Target, a YdhG-like domain-containing protein from Fluviicola: MSSSLAVFLGGYPHPIRELFLKTKELLETELPNSFQELDIAAKMLAFSYGSGYKGMICVLLPSQRGIKCSFSKGVELSSKSNLLMGDGKKTRYVEITPSILKNVEFIELVRNAKRYYEMTSGE

Starting antibody Fv: VH: QVQLVQSGAEVKKPGASVKVSCKASGYDITDYFMNWMRQAPGQGLEWMGWIIDFFQMIKYADKFQGRVTFTLDTSISTAYMELSRLRSDDTAVYYCARSELFSYALDYWGQGTLVTVSS VL: DVVMTQSPLSLPVTLGQPASISCRSSQSLVNDQGNDLLHWYLQKPGQSPQLLIYKASNRASGVPDRFSGSGSGTDFTLKISRVEAEDVGVYYCMQTLQAPYTFGQGTKLEIK

A model of the two together, with the target as the first chain:
């Protein structure tokens, strides 16, 4: 864990920090070779395969009471998942819990987000 | 041709509220932070907070928490800032300005809206 | 809150001469990507602010190359190699590493 990430997570309760790190590990496994960028001002960790919002797969958004994983193409993924919540124009999120990290539907959602990026990126 | 066009000047009495609009054109308002700043006459700039649809997030500077509300109407590409329980020291020019993720540099600014609070 | 301190607060300059404005932050502004989240703005008389420099040293689109930014960590400098009449106004530095985002007090540049 980078020193910047450790300092950032130090502002959150211990259960939130542990859950965040476990979620980060799952996302690293399911999004291999993704770029990660910590945004202290927005209090999030972004996972991407390309620059800008176009290359962004999802972000982790911790709070004092929980963690959201927001998918940049969440509206496009909604027809294939009951876990997605929210009413943004483009994005949807999942509320992260220890059980969600073991939920095969969540793992498939992450994989579908990557596939959607690959299908639409023009590579 | 990114443009941010704000609503016109307002004169208010103490205790009232004001709602300033900021209409965006030339880009998708969903994908960028909309920031609000103010500048009292002869004074420097003060950040009030931002709103973004993409992350479904709002951040208010603590000084304004409880008095300010940011909203977006993405169907008409317009951001709103409402400040309530106005005081004479809220007299300022209010600006909207766009920023993007990570740098948060304010690359395009609205023209400003003078709000005068006088009894 | 991150405190941003500019010096000088008033900067009279002769046309054609260089100018330099200092900005210091109360803590490092480097993010985990190695970027300094420090930006410079010019507010010309009667206008809204305009972005000059972002991330310490990157010139914004349309900004003349006589403007340059340098520095890292806590100490930053904006330089104008040759001051022109259109450069008159108030210069602000701003940090965006963490909320609340904060501005320096401003440096008023005037032609003497």
């Amino acid at each position: 864990m980078s020193s910047s990430l450790a300092v950032f997570l130090g502002g959150y309760p211990h259960p939130i920090r542990e859950l965040f790190l476990k979620t980060k590990e799952l996302l690293e496994t399911e999004l291999p070779n993704s770029f990660q960028e910590l945004d202290i001002a927005a209090k999030m960790l972004a996972f991407s395969y390309g620059s800008g919002y176009k290359g962004m797969i999802c972000v982790l958004l911790p709070s004092q009471r929980g963690i959201k994983c927001s998918f940049s193409k969440g509206v496009e993924l909604s027809s294939k998942s009951n876990l997605l919540m929210g009413d943004g124009k483009k994005t949807r999120y999942v509320e992260i819990t220890p059980s969600i990290l073991k939920n095969v539907e969540f793992i498939e959602l992450v994989r579908n987000a990557k596939r959607y990026y690959e299908m639409t990126s023009g590579e | 041709q990114v443009q941010l066009v704000q609503s016109g000047a307002e004169v208010k009495k103490p205790g009232a509220s004001v709602k300033v609009s900021c209409k965006a054109s030339g880009y998708d308002i969903t994908d960028y932070f909309m920031n609000w700043m103010r500048q009292a006459p002869g004074q420097g700039l003060e950040w009030m907070g931002w709103i973004i649809d993409f992350f479904q997030m709002i951040k208010y500077a603590d000084k304004f928490q409880g008095r300010v509300t940011f909203t977006l109407d993405t169907s008409i590409s317009t951001a709103y800032m409402e400040l309530s329980r106005l005081r004479s020291d809220d007299t300022a020019v209010y600006y909207c300005a766009r920023s993007e993720l990570f740098s948060y540099a304010l690359d395009y600014w609205g023209q400003g809206t003078l709000v005068t609070v006088s009894s | 809150d991150v405190v941003m301190t500019q010096s000088p607060l008033s900067l009279p300059v002769t046309l054609g001469q260089p100018a330099s404005i200092s900005c210091r932050s109360s803590q490092s502004l480097v993010n985990d990507q190695g970027n300094d989240l420090l930006h410079w703005y010019l507010q010309k008389p009667g206008q809204s602010p305009q972005l000059l420099i972002y991330k310490a040293s990157n010139r914004a689109s349309g900004v003349p190359d006589r403007f340059s930014g340098s520095g890292s960590g806590t100490d930053f400098t904006l330089k104008i190699s040759r001051v022109e009449a259109e450069d008159v106004g108030v210069y602000y530095c701003m940090q965006t590493l963490q909320a609340p985002y904060t501005f320096g007090q401003g440096t008023k540049l005037e032609i003497k």

The modelled site ran along an acidic target strand carrying E37 and D39, over the I40 to A42 loop and a hydrophobic patch of M44, Y53, M56 and V59, to a loop bearing K89 and K90. Binder residues are marked HC (heavy chain) or LC (light chain) and numbered sequentially along each chain; unmarked residues belong to the target. All structures and binding effects described here came from computation rather than measurement.

The first mutant changed Q to Y at HC position 56, in CDR-H2, where the glutamine lay against G88. Applied to this binder, the substitution was predicted to be highly detrimental to binding. The complex could not be modelled with confidence, so the tyrosine's contacts were unknown. A rigid ring may have been hard to fit against this loop. The starting design remained the parent sequence.

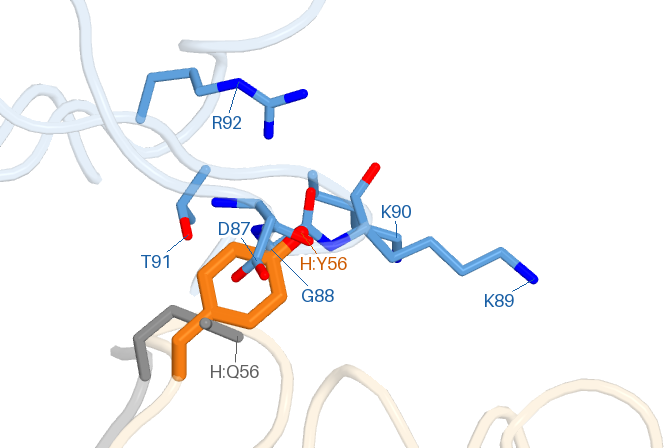
Q to Y at HC position 56, overlaid on the parent's pose beside target D87 to R92, with the old side chain gray, the new one orange and target residues blue. In every panel, a dashed line is a polar contact in that particular model; only those that persist from model to model count as bonds in the text.

At LC position 33, in CDR-L1, a Q that rested on E37 was changed to K. This was predicted to be strongly favorable for binding. The lysine stayed against E37 and added a hydrogen bond to the backbone of Q36. Its reach and positive charge probably suited the acidic strand. This mutant became the parent sequence.

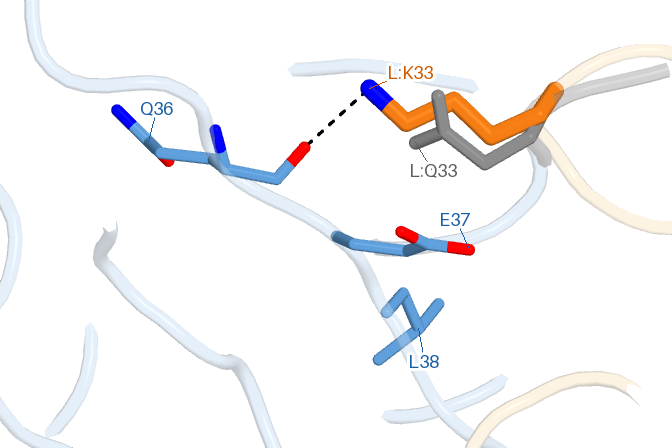
Q to K at LC position 33, with target Q36, E37 and L38.

Next came F to Y at HC position 54, in CDR-H2. The phenylalanine sat among Y53, S72, K90 and T91, with its backbone hydrogen-bonded to T91. Predicted binding deteriorated, and the parent sequence was kept. Tyrosine preserved most of these contacts but no longer touched K90, and LC K33 lost its bond to Q36. The hydroxyl found no partner and may have shifted the fit.

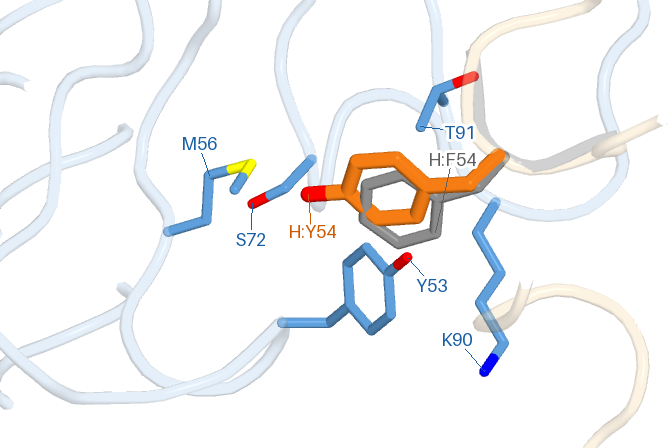
F to Y at HC position 54, with target Y53, M56, S72, K90 and T91.

L to M at LC position 97 altered a CDR-L3 residue that only grazed I40 and A41. In this binder, the substitution was predicted to be detrimental to binding, and it was dropped. Methionine brushed the same residues just as lightly, so the contacts did not explain the decline.

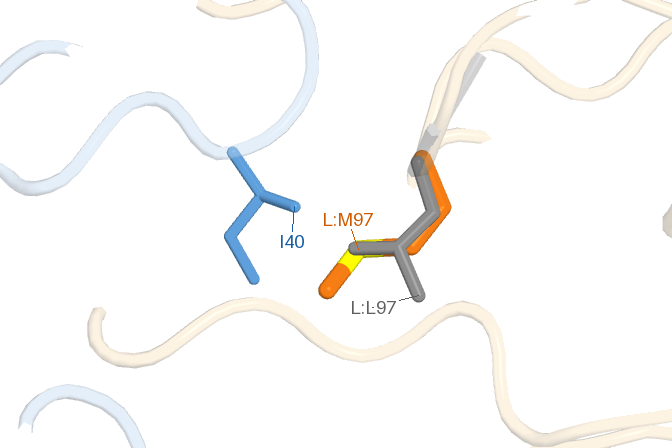
L to M at LC position 97, with target I40.

Another mutant changed Q to R at HC position 56, replacing the glutamine that leaned on G88. This was computed to be favorable for binding. The arginine formed a salt bridge with D87. Elsewhere, hydrogen bonds appeared from HC T74 to K89 and from LC N31 to E37, while HC T30 lost its packing against K89, and HC D53 and HC L101 lost their bonds to K89 and Y53, respectively. A flexible, positive side chain probably reached an acid that neither glutamine nor tyrosine could pair with by charge. The arginine joined LC K33 in the parent sequence.

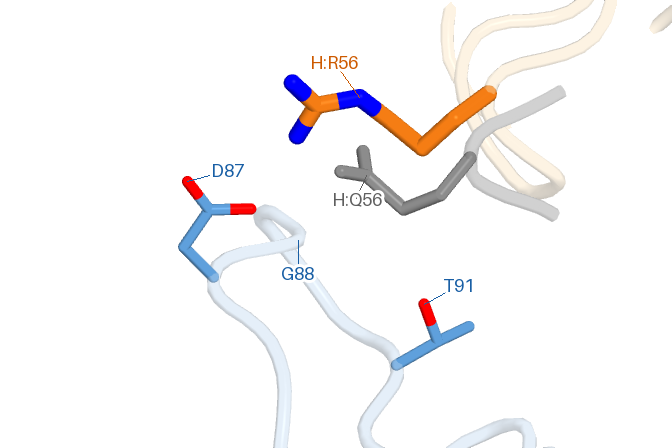
Q to R at HC position 56, with target D87, G88 and T91.

F to P at HC position 33, in CDR-H1, removed a ring in marginal contact with D39 and A42. Modelled binding remained comparable. Proline made no consistent contact with the target. Other residues traded interactions: HC Y104, for example, switched its hydrogen bond from E37 to D39, and HC F54 lost its backbone bond to T91. The ring apparently contributed little directly. The parent sequence was unchanged.

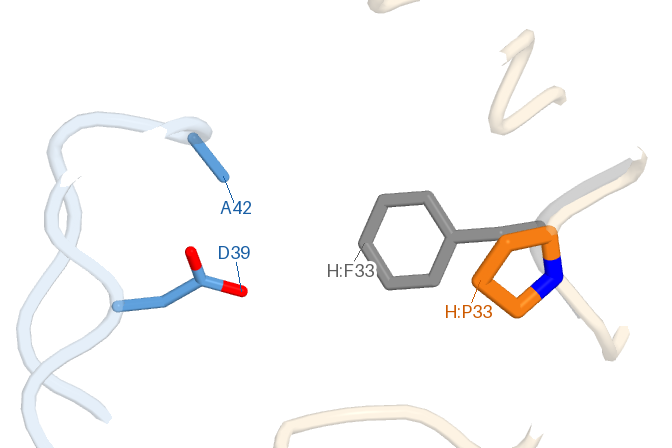
F to P at HC position 33, with target D39 and A42.

At HC position 53, in CDR-H2, D was changed to W. In the parent sequence, this aspartate only skimmed K89. The substitution was predicted to be severely detrimental to binding and was not kept. No reliable pose emerged. One possibility was that the large indole had no room so close to HC F54 and HC F55, which both lay against the target.

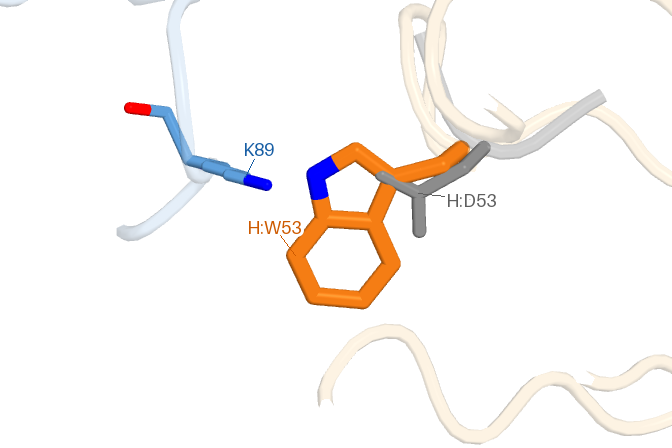
D to W at HC position 53, with target K89.

N to K at LC position 31 replaced a CDR-L1 asparagine that was hydrogen-bonded to E37. This was predicted to be highly unfavorable for binding, and the asparagine stayed. The mutant's placement on the target was too uncertain to assign contacts. Although lysine could in principle pair with E37, it may have been too long for this spot, or too near the positive charge of LC K33.

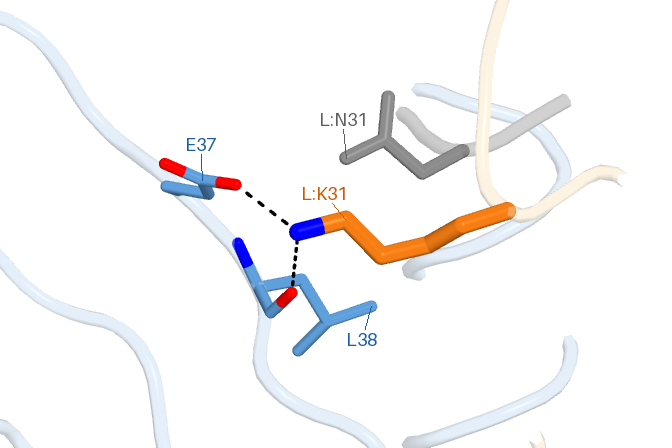
N to K at LC position 31, with target E37 and L38.

In CDR-H3, F to W at HC position 102 enlarged a ring that lay on E37 and A46. Computed binding deteriorated sharply. Tryptophan kept both contacts and also touched D39, but HC Y104 and LC N31 lost their hydrogen bonds to E37, and HC L101 came away from M56. Gains elsewhere, including a bond from HC Y104 to D39, evidently did not compensate. The extra bulk may have displaced its neighbors. The parent sequence retained phenylalanine.

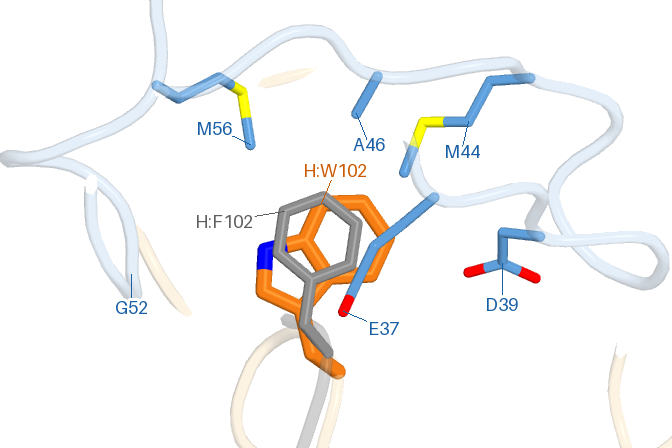
F to W at HC position 102, with target E37, D39, M44, A46, G52 and M56.

Y to H at HC position 104, also in CDR-H3, replaced a tyrosine that rested against E37 and hydrogen-bonded to it. Applied to this binder, the substitution was predicted to be beneficial for binding. Histidine directed both its packing and its hydrogen bond to D39 instead. HC T30 gained contact with K89, HC M57 with M44 and HC L101 with D39, although HC L101 left M56 and the hydrogen bonds from HC T74 and LC N31 disappeared. The smaller polar ring probably fitted better beside D39 and let its neighbors settle. This mutant became the parent sequence.

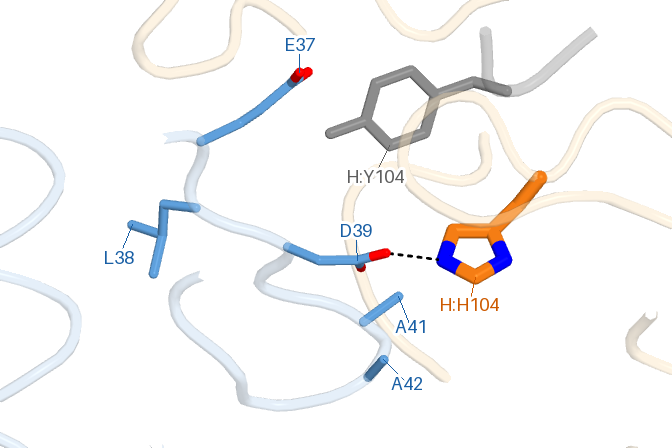
Y to H at HC position 104, with target E37, L38, D39, A41 and A42.

F to Y at HC position 54 was then tried in this background, where the phenylalanine still contacted Y53, S72, K90 and T91. It was predicted to be neutral for binding and was not adopted. This time tyrosine kept all those contacts, along with the backbone bond to T91, and added a hydrogen bond to the backbone of S72. Finding a partner may have just offset the cost of accommodating the hydroxyl, which would account for the difference from the earlier mutant.

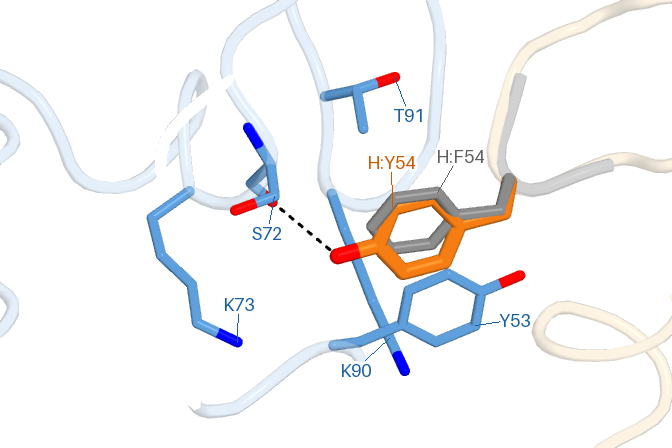
F to Y at HC position 54, with target Y53, S72, K73, K90 and T91.

A to V at LC position 99, in CDR-L3, enlarged a residue that hardly reached A41. Predicted binding remained comparable, and the alanine was retained. Valine made fuller contact with A41, but so small a hydrophobic addition was probably worth little.

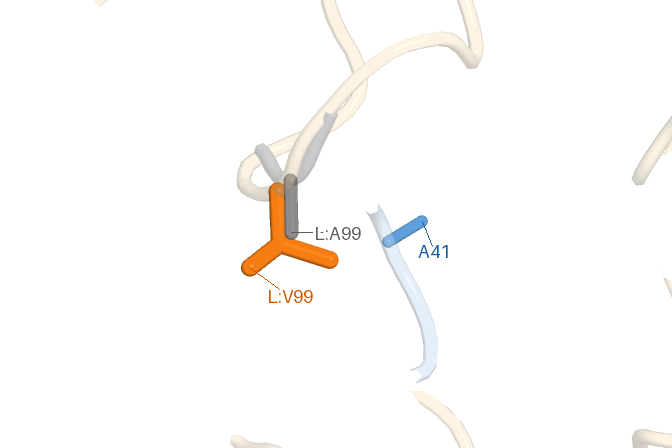
A to V at LC position 99, with target A41.

H to F at HC position 104 replaced the histidine that touched D39 and hydrogen-bonded to it. The substitution was predicted to be strongly detrimental to binding. Phenylalanine still lay against D39 but could not form the bond. The backbone bond from HC F102 to D39 also went, as did the contacts of HC M57 with M44 and LC L97 with I40. Unlike histidine or tyrosine, this ring offered the acidic strand no donor, and covering a carboxylate without one was probably costly. Histidine stayed in the parent sequence.

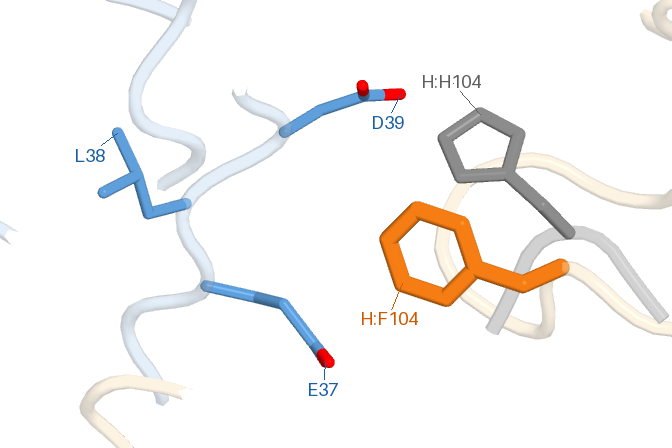
H to F at HC position 104, with the parent overlaid on the mutant's pose beside target E37, L38 and D39.

At LC position 97, L was changed to Y. By now the leucine lay against I40 and shared a backbone-to-backbone hydrogen bond with A41. The substitution was computed to be neutral for binding and was not carried forward. Tyrosine kept the I40 contact, while the A41 bond and the packing of LC D32 against L38 were lost. The contacts did not show why tyrosine was tolerated when methionine, in an earlier parent sequence, was not.

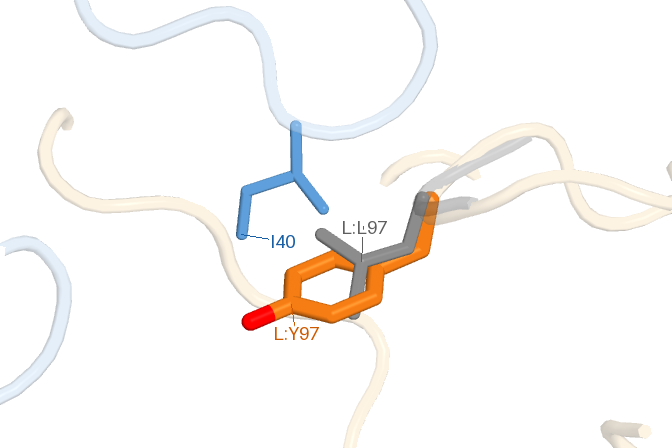
L to Y at LC position 97, with target I40.

D to Y at HC position 31, in CDR-H1, replaced an aspartate that formed a salt bridge with K90 and met Y53 through packing and a backbone hydrogen bond. Modelled binding remained comparable, leaving the parent sequence as it was. Tyrosine kept both interactions with Y53 and hydrogen-bonded to K90. That bond may have helped offset the losses, which included the neighboring salt bridge from HC D28 to K90.

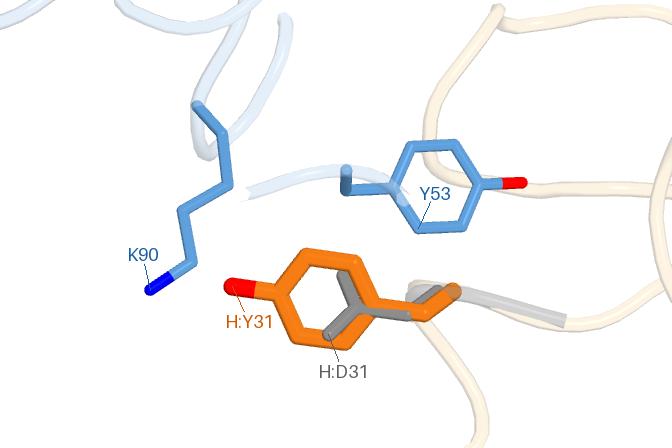
D to Y at HC position 31, with target Y53 and K90.

The best design carried Q to K at LC position 33, Q to R at HC position 56 and Y to H at HC position 104. It was predicted to bind far better than the starting design, and its interface was modelled with confidence.

Final sequence: VH: QVQLVQSGAEVKKPGASVKVSCKASGYDITDYFMNWMRQAPGQGLEWMGWIIDFFRMIKYADKFQGRVTFTLDTSISTAYMELSRLRSDDTAVYYCARSELFSHALDYWGQGTLVTVSS VL: DVVMTQSPLSLPVTLGQPASISCRSSQSLVNDKGNDLLHWYLQKPGQSPQLLIYKASNRASGVPDRFSGSGSGTDFTLKISRVEAEDVGVYYCMQTLQAPYTFGQGTKLEIK

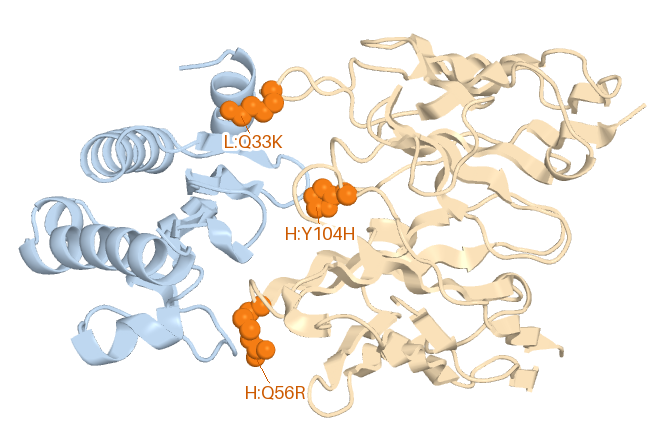
The whole final complex, with the target pale blue, the binder pale orange and the side chains that differ from the start as orange spheres.

Overall, the predictions favored a hydrophobic center with polar partners around it. HC F55 covered M44, Y53, M56 and V59, with HC M57 and HC L101 also on M44, while HC W50 and LC Y101 met A42 and A41. None of these binder positions was varied, so their roles rested on the models alone. Phenylalanine suited HC positions 54 and 102, and nothing tried surpassed leucine at LC position 97. The target's acids were best served by a lysine at LC position 33 beside E37, an arginine at HC position 56 for D87, and a compact hydrogen-bonding ring at HC position 104 for D39. Opposite K90, either aspartate or tyrosine served at HC position 31.

The predictions disfavored tryptophan at HC positions 53 and 102, tyrosine at HC position 56, a ring without a donor at HC position 104 and, less severely, methionine at LC position 97. They also strongly disfavored lysine at LC position 31, suggesting that positive charge near the acidic strand helped only where the side chain also fitted.